A phenylalanine on one of the target's strands lay at the heart of this site, with hydrophobic side chains from a nanobody gathered around its ring. The target was a lipocalin-like domain-containing protein from Vibrionales. Every structure and binding effect described here was computed, not measured in a lab.

Target sequence: MIDRNELAGTRWHCKTIKTGFMTQAFQPYQSLYERMTFTFQSDDTFMITESVKIEGKDGQVSKLEHHSSGRYSLKDGELSISIVDYSPTTETSDPVINQEYSSYEGLNVDYSAIVTEDSLYLFNKNRFEIFNWVCFKVQK

Starting nanobody: QVQLQESGGGLVQAGGSLRLSCVASGRIDDSYLMVWFRQAPGKERKFVAAIVRDYTAYAESVKGRFTISRDNAKNTVHLQMNSLKPEDTAVYYCHSVDTETLEEYWGKGTQVTVSS

Modelled complex:
């Protein structure tokens, strides 16, 4: 018998909660705008599609988009994800920025999580993910 | 628009307690996510505790010592901090997200200093 967690089979549109950090890679830029779709495919697999808009101080906008996937667990309000595969679909011309996202491959990220019927809130426990997320369930 | 004002910070001896309050100028209801963050000198702003409706979450470093609560009638969120340690020294920020509009609001912060 396999216990099914609250996230299995669900999909969420997520927006970052601005926590005020710009990593060193982003210091040359004016703003960062991120959206993520988090899909929990099964009891222990997930996929993320993330879209990033990065505005330079000259007003030029660059885009980065990727799909990432791996394994997850949810226990006692703790969400842990292990990113196994990172697949960019759009990259910027700045290799430092591109590396900031491609370095997720092989990372383990831990969140304190609030899971409700229609909302998911993720709070990074170890700071490797610079964003916390507010998510809303995608209706079928 | 919502404006947030923190209060209740101060200087306290290790092992002591403080109660922080965050008062909102506009109506906040159960659809608002309310979060406490803290920032120690030279460090990143870190998650402490969150509440939305009757759901709560805590950073591991504060579980069992801190309690977040909400009083919707007073548009206020509290953080009860017990068994304080010097490493709890930080500016504590109240943060609000209207989960229907995705608008975000920050308070200006309140200093907590825990002496040994």
């Amino acid at each position: 018998m396999i216990d099914r967690n609250e996230l299995a089979g669900t999909r969420w549109h997520c927006k970052t909660i601005k926590t005020g950090f710009m990593t060193q890679a982003f210091q040359p830029y004016q703003s960062l705008y991120e959206r993520m779709t988090f899909t929990f495919q099964s009891d222990d697999t997930f996929m993320i599609t993330e879209s990033v808009k990065i505005e330079g101080k000259d007003g030029q906008v660059s885009k980065l988009e990727h799909h990432s996937s791996g394994r997850y667990s949810l226990k006692d309000g703790e969400l842990s994800i292990s990113i196994v595969d990172y697949s960019p679909t759009t990259e910027t011309s700045d290799p430092v920025i591109n590396q900031e996202y491609s370095s997720y491959e092989g990372l383990n990220v831990d969140y304190s999580a609030i899971v409700t019927e229609d909302s998911l809130y993720l709070f990074n426990k170890n700071r490797f993910e610079i964003f916390n997320w507010v998510c809303f369930k995608v209706q079928k | 628009q919502v404006q947030l004002q923190e209060s209740g910070g101060g200087l306290v001896q290790a092992g002591g307690s403080l109660r922080l309050s965050c008062v909102a100028s506009g109506r906040i209801d159960d659809s608002y996510l309310m979060v406490w963050f803290r920032q120690a000198p030279g460090k990143e702003r870190k998650f402490v505790a969150a509440i939305v409706r009757d759901y709560t979450a805590y950073a591991e470093s504060v579980k069992g010592r801190f309690t977040i609560s909400r009083d919707n009638a007073k548009n206020t969120v509290h953080l009860q901090m017990n068994s304080l340690k010097p490493e709890d020294t930080a500016v504590y920020y109240c943060h609000s997200v209207d989960t229907e509009t995705l608008e975000e609001y920050w308070g200006k912060g309140t200093q907590v200093t825990v002496s040994s």

That phenylalanine was Phe123, which formed a hydrophobic patch with the target's Tyr121 and Ile114. Numbering runs sequentially along each chain, with no antibody scheme. In each trial, a script mutated the best design so far, called the template.

Trial 1 combined Leu33Met in the binder's CDR1 loop with Tyr55Trp in CDR2. Leu33 had rested on the target's Tyr121 and Phe123, and Tyr55 on its Ile114 and Thr116. The variant was predicted to be a far weaker binder than the template. It could not be placed reliably on the target, and neither mutation could be blamed alone.

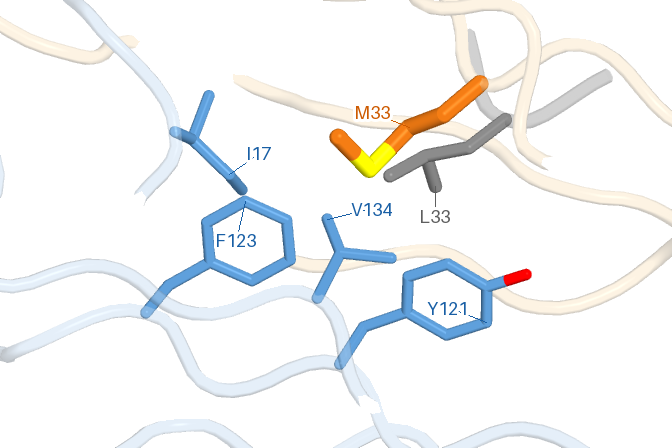
Leu33Met near target Ile17, Tyr121, Phe123 and Val134, with the old side chain gray, the new one orange and target residues blue. Here and below, any dashes link polar atoms that lie close in one sampled model; a bond that most other predictions lack is treated as absent in the text.

Trial 2 made Tyr58Pro in CDR2, where the backbone had hydrogen-bonded to the target's Ser112. Following this mutation, the modelled complex showed severely impaired binding, with no dependable pose. Proline lacks a backbone NH and restricts the chain's shape, so it may have distorted this stretch.

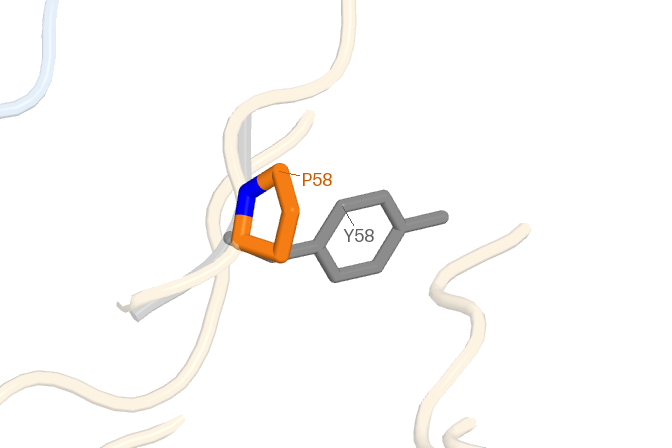
Tyr58Pro, with no target residue near enough to draw.

Trial 3 tried Tyr55Leu, replacing the ring that lay against the target's Ile114 and Thr116. This was predicted to make the nanobody a much looser binder. No clear bound arrangement emerged, but a purely hydrocarbon side chain may be a poor match for this partly polar spot.

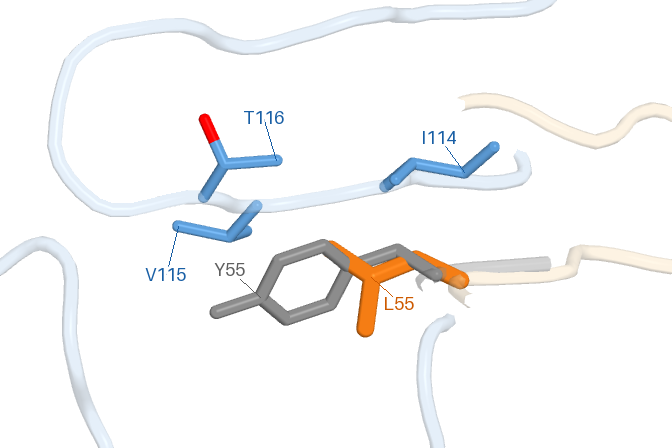
Tyr55Leu beside target Ile114, Val115 and Thr116.

Trial 4 brought Val52Gly, Thr56Lys and Tyr58Phe into CDR2. Val52 had touched the target's Ile114 and Tyr121, Thr56 had grazed Ile114, and Tyr58 had made the backbone bond to Ser112. The model suggested that these mutations greatly hindered recognition, leaving the binder's position uncertain. Glycine may have left a gap over the hydrophobic patch, though its effect was not isolated.

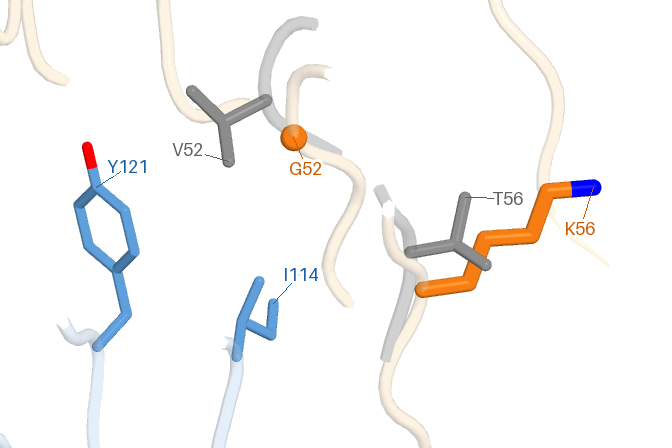
Val52Gly and Thr56Lys near target Ile114 and Tyr121.

Trial 5 paired Val52Pro with Tyr58His, again changing the valine on target Ile114 and Tyr121 and the tyrosine bonded to target Ser112. Against the template, the predicted outcome was a heavy loss. There was no trustworthy complex to inspect, and either mutation could have disturbed CDR2.

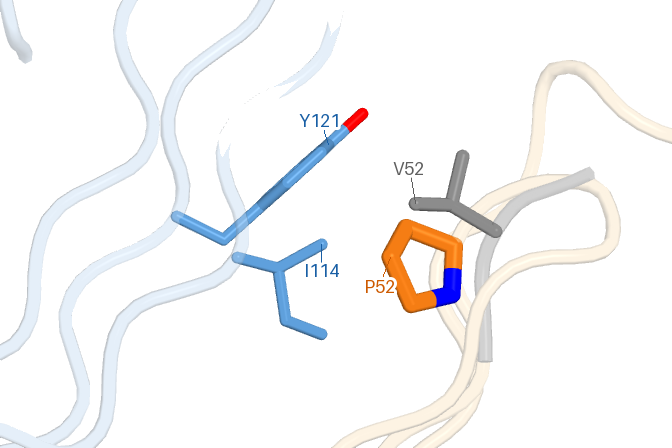
Val52Pro beside target Ile114 and Tyr121.

Trial 6 made Thr99Tyr and Glu100Pro in CDR3. Thr99 had sat against the target's Tyr121 and Phe136, while Glu100 had no lasting contact. The computed verdict was a better binder, and it became the template. Tyr99 touched only Phe136, Pro100 found no steady partner, and binder Tyr58 lost its bond to Ser112, so the contacts did not explain the gain. Proline might have stiffened the loop helpfully, but the pair was never separated.

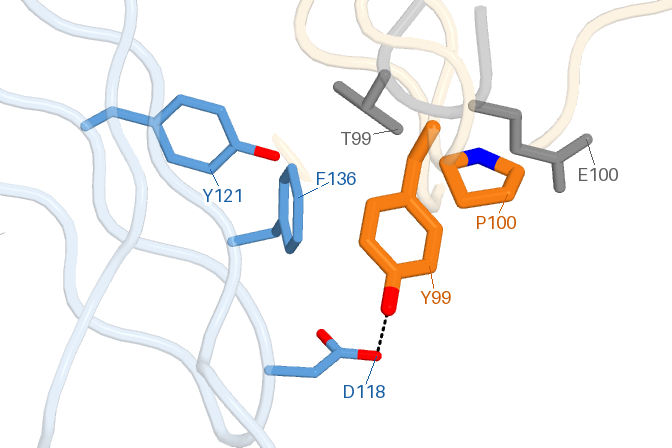
Thr99Tyr and Glu100Pro with target Asp118, Tyr121 and Phe136.

Trial 7 introduced Ala50Arg in CDR2, where alanine's methyl group had met the target's Phe123. This variant of the new template was predicted to be a much weaker binder, and it had no convincing pose. A long, charged side chain probably could not fit where a methyl group lay against the ring.

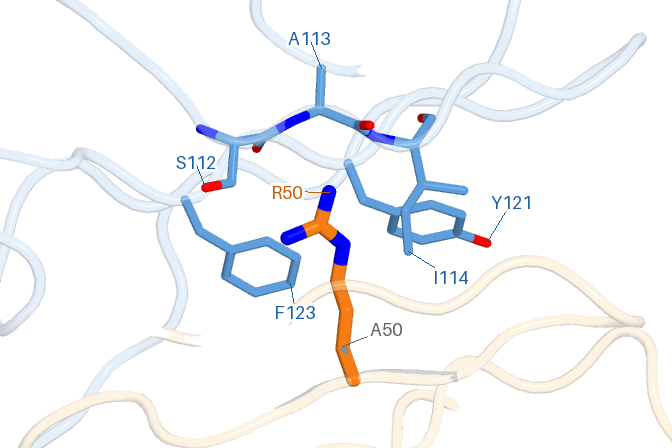
Ala50Arg, laid onto the earlier design's pose, with target Ser112, Ile114, Tyr121 and Phe123.

Trial 8 made Arg53His in CDR2. Arg53 had touched the target's Thr116 in the starting design but had no stable partner in the template. After the mutation, predicted binding was sharply impaired. Histidine made no persistent contact either, so the contacts left this loss unexplained.

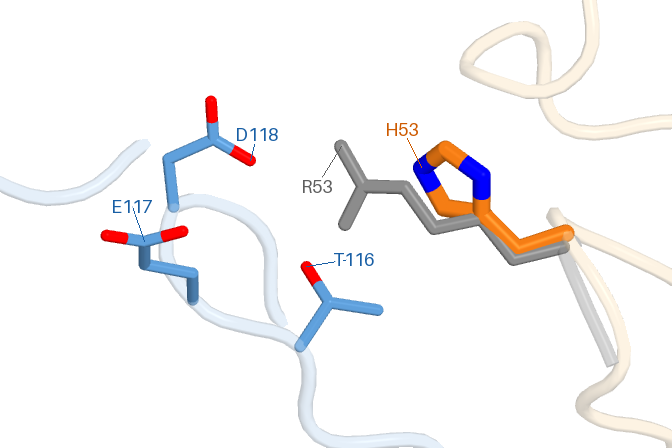
Arg53His near target Thr116, Glu117 and Asp118.

Trial 9 tested Tyr55Arg, at the CDR2 position lying over the target's Ile114 and Thr116. The mutation was expected to make a tighter binder, and it was carried forward. Arg55 still leaned on Ile114, and it added a salt bridge to target Glu6 and a hydrogen bond to the backbone of target Val115. Arginine likely suited this spot because its hydrocarbon stem could cover the isoleucine while its charged tip reached polar partners.

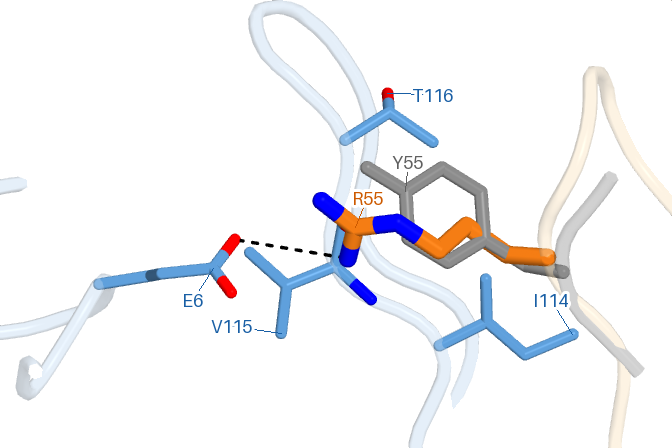
Tyr55Arg with target Glu6, Ile114, Val115 and Thr116.

Trial 10 combined Tyr32Trp in CDR1 with Val97Asn and Leu102Thr in CDR3. Tyr32 had no regular contact, Val97 had touched target Val134, and Leu102 had lain against target Lys15 and Phe136, with a backbone hydrogen bond to the lysine. The model suggested enhanced recognition, and all three mutations entered the template.

Trp32 still had no steady partner, Asn97 stayed on Val134, and Thr102 kept leucine's contacts while adding a hydrogen bond to Lys15. Elsewhere, binder Lys46 and Trp106 gained contact with target Glu129 and Ile17, respectively, while binder Val52 left Ile114 and binder Glu104 lost its salt bridge to Lys15. The new hydrogen bond may have helped, but the credit belonged to the set.

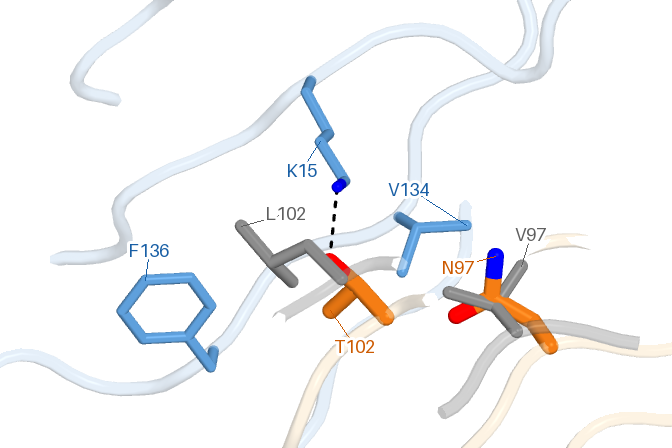
Leu102Thr and Val97Asn with target Lys15, Val134 and Phe136.

Trial 11 made Val52Phe and Arg55Phe. Val52 had rested on target Tyr121, and Arg55 had engaged target Glu6, Ile114 and Val115. Compared with the template, the computed outcome was a large loss, without a reliable placement. Phenylalanine could not supply arginine's polar bonds, and a ring at position 52 may have crowded Tyr121.

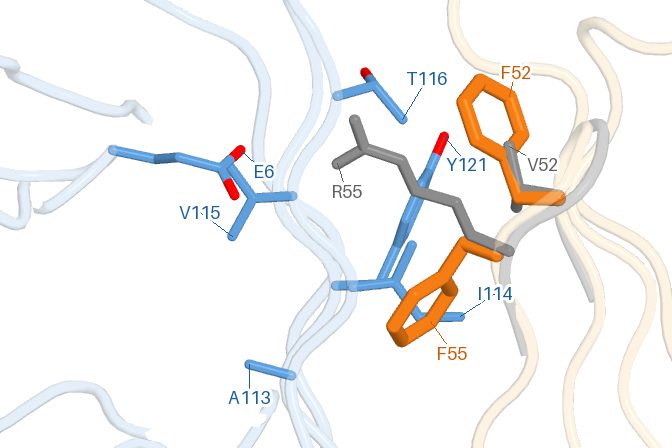
Arg55Phe and Val52Phe, laid onto the earlier design's pose, near target Glu6, Ile114, Val115 and Tyr121.

Trial 12 paired Arg55Glu with Tyr99Asp. Arg55 had formed the salt bridge to target Glu6, and Tyr99 by now lay against target Asp118 and hydrogen-bonded to it. The prediction was a far worse binder. Glu55 kept only the Ile114 contact, and Asp99 merely brushed target Ser119 and Phe136. Binder Thr102 lost its hydrogen bonds to Lys15, although Val52 regained Ile114. Both mutations put negative charge near acidic target residues, making repulsion a plausible cause.

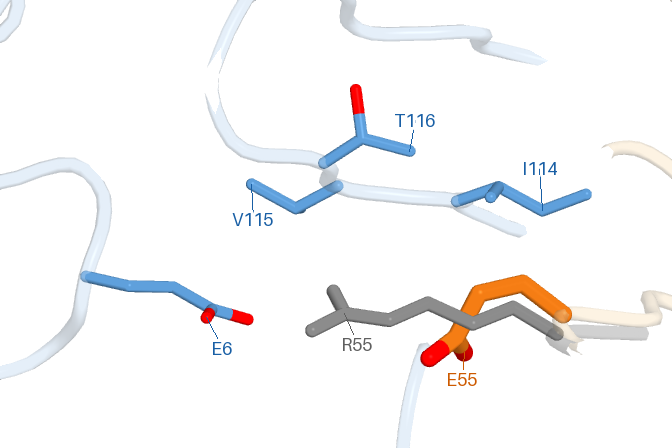
Arg55Glu near target Glu6, Ile114, Val115 and Thr116.

Trial 13 combined Leu33Lys with Arg55Tyr. Leu33 had covered target Tyr121 and Phe123, while Arg55 had reached target Glu6, Ile114 and Val115. The variant was modelled as a far weaker binder than the template, with no settled position on the target. Restoring tyrosine gave up the salt bridge, and burying lysine's charge against aromatic rings may have added to the cost.

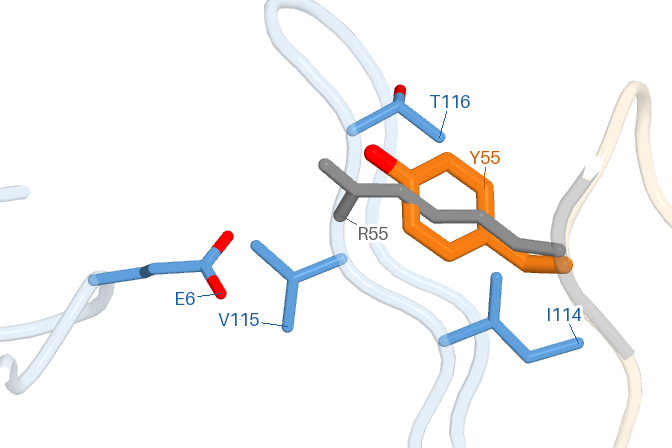
Arg55Tyr beside target Glu6, Ile114, Val115 and Thr116.

Trial 14 made Tyr58Asn, at a position whose backbone bond to target Ser112 was present again in the template. Following the mutation, the complex showed about the same predicted binding, and the template was kept. Asn58 only skimmed Ser112. Neither the ring nor that bond seemed essential, which suggested that proline's earlier effect had more to do with backbone shape.

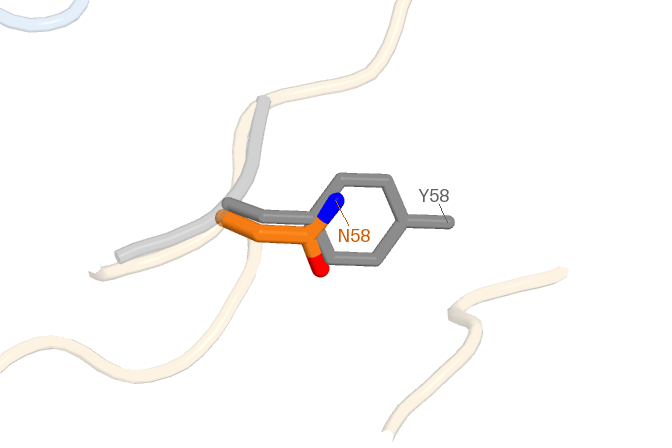
Tyr58Asn, with no target residue close enough to show.

Trial 15 made Val35Glu in CDR1, Thr56Ser in CDR2 and Thr102Ala in CDR3. Val35 had pressed on target Phe123, Thr56 had lightly touched target Ile114, and Thr102 had engaged target Lys15 and Phe136. Together they were predicted to make a much looser binder, and no credible pose emerged. A charge against Phe123 was a likely culprit, though the loss of Thr102's hydroxyl could also have mattered.

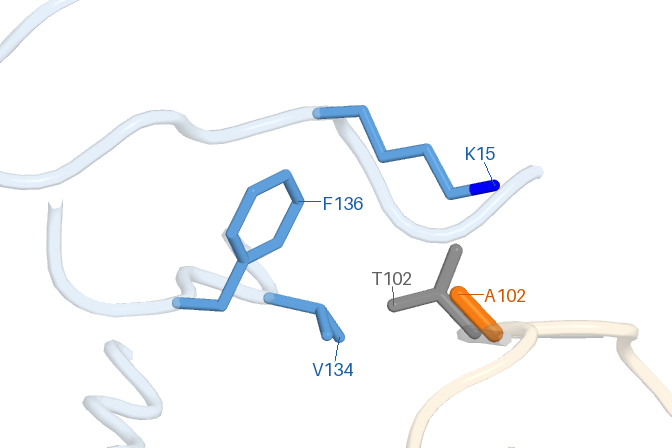
Thr102Ala, laid onto the earlier design's pose, with target Lys15, Val134 and Phe136.

Trial 16 tested Arg55Thr alone, replacing the side chain that spanned target Glu6, Ile114 and Val115. The model suggested that this hindered recognition, so the template stayed. Thr55 still touched Ile114, and binder Val52 regained contact with it, but the links to Glu6 and Val115 were gone. Threonine, short and uncharged, presumably could not stand in for arginine's tip.

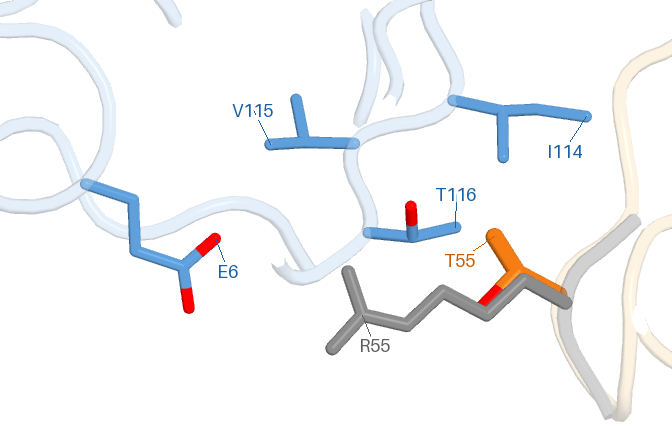
Arg55Thr with target Glu6, Ile114, Val115 and Thr116.

The best design overall came from trial 10 and was predicted to bind far better than the starting nanobody. It carried Tyr32Trp, Tyr55Arg, Val97Asn, Thr99Tyr, Glu100Pro and Leu102Thr.

Final sequence: QVQLQESGGGLVQAGGSLRLSCVASGRIDDSWLMVWFRQAPGKERKFVAAIVRDRTAYAESVKGRFTISRDNAKNTVHLQMNSLKPEDTAVYYCHSNDYPTTEEYWGKGTQVTVSS

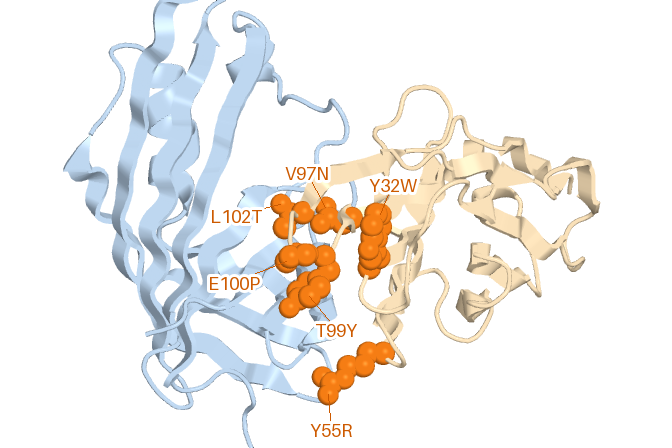
The whole final complex, with the target pale blue, the binder pale orange and side chains that differ from the start as orange spheres.

For this target, the predictions favored a hydrophobic center with polar bonds around it. Binder Leu33, Val35, Phe47, Ala50 and Val52 covered the target's Phe123 and Tyr121. Position 55 did best with arginine, which could lie on target Ile114 while reaching Glu6 and the Val115 backbone. In CDR3, the favored set placed Asn97 on target Val134, Tyr99 on Asp118, and Thr102 on Lys15 and Phe136, although none was tested alone. Position 58 accepted either tyrosine or asparagine.

The predictions argued against charge in the hydrophobic center, large changes of shape at position 52, and acidic side chains facing target Glu6 or Asp118, though much of that evidence came from combined mutations. Single mutations warned against arginine at 50, leucine or threonine at 55, proline at 58 and histidine at 53, where a residue with no steady target contact still mattered to predicted binding.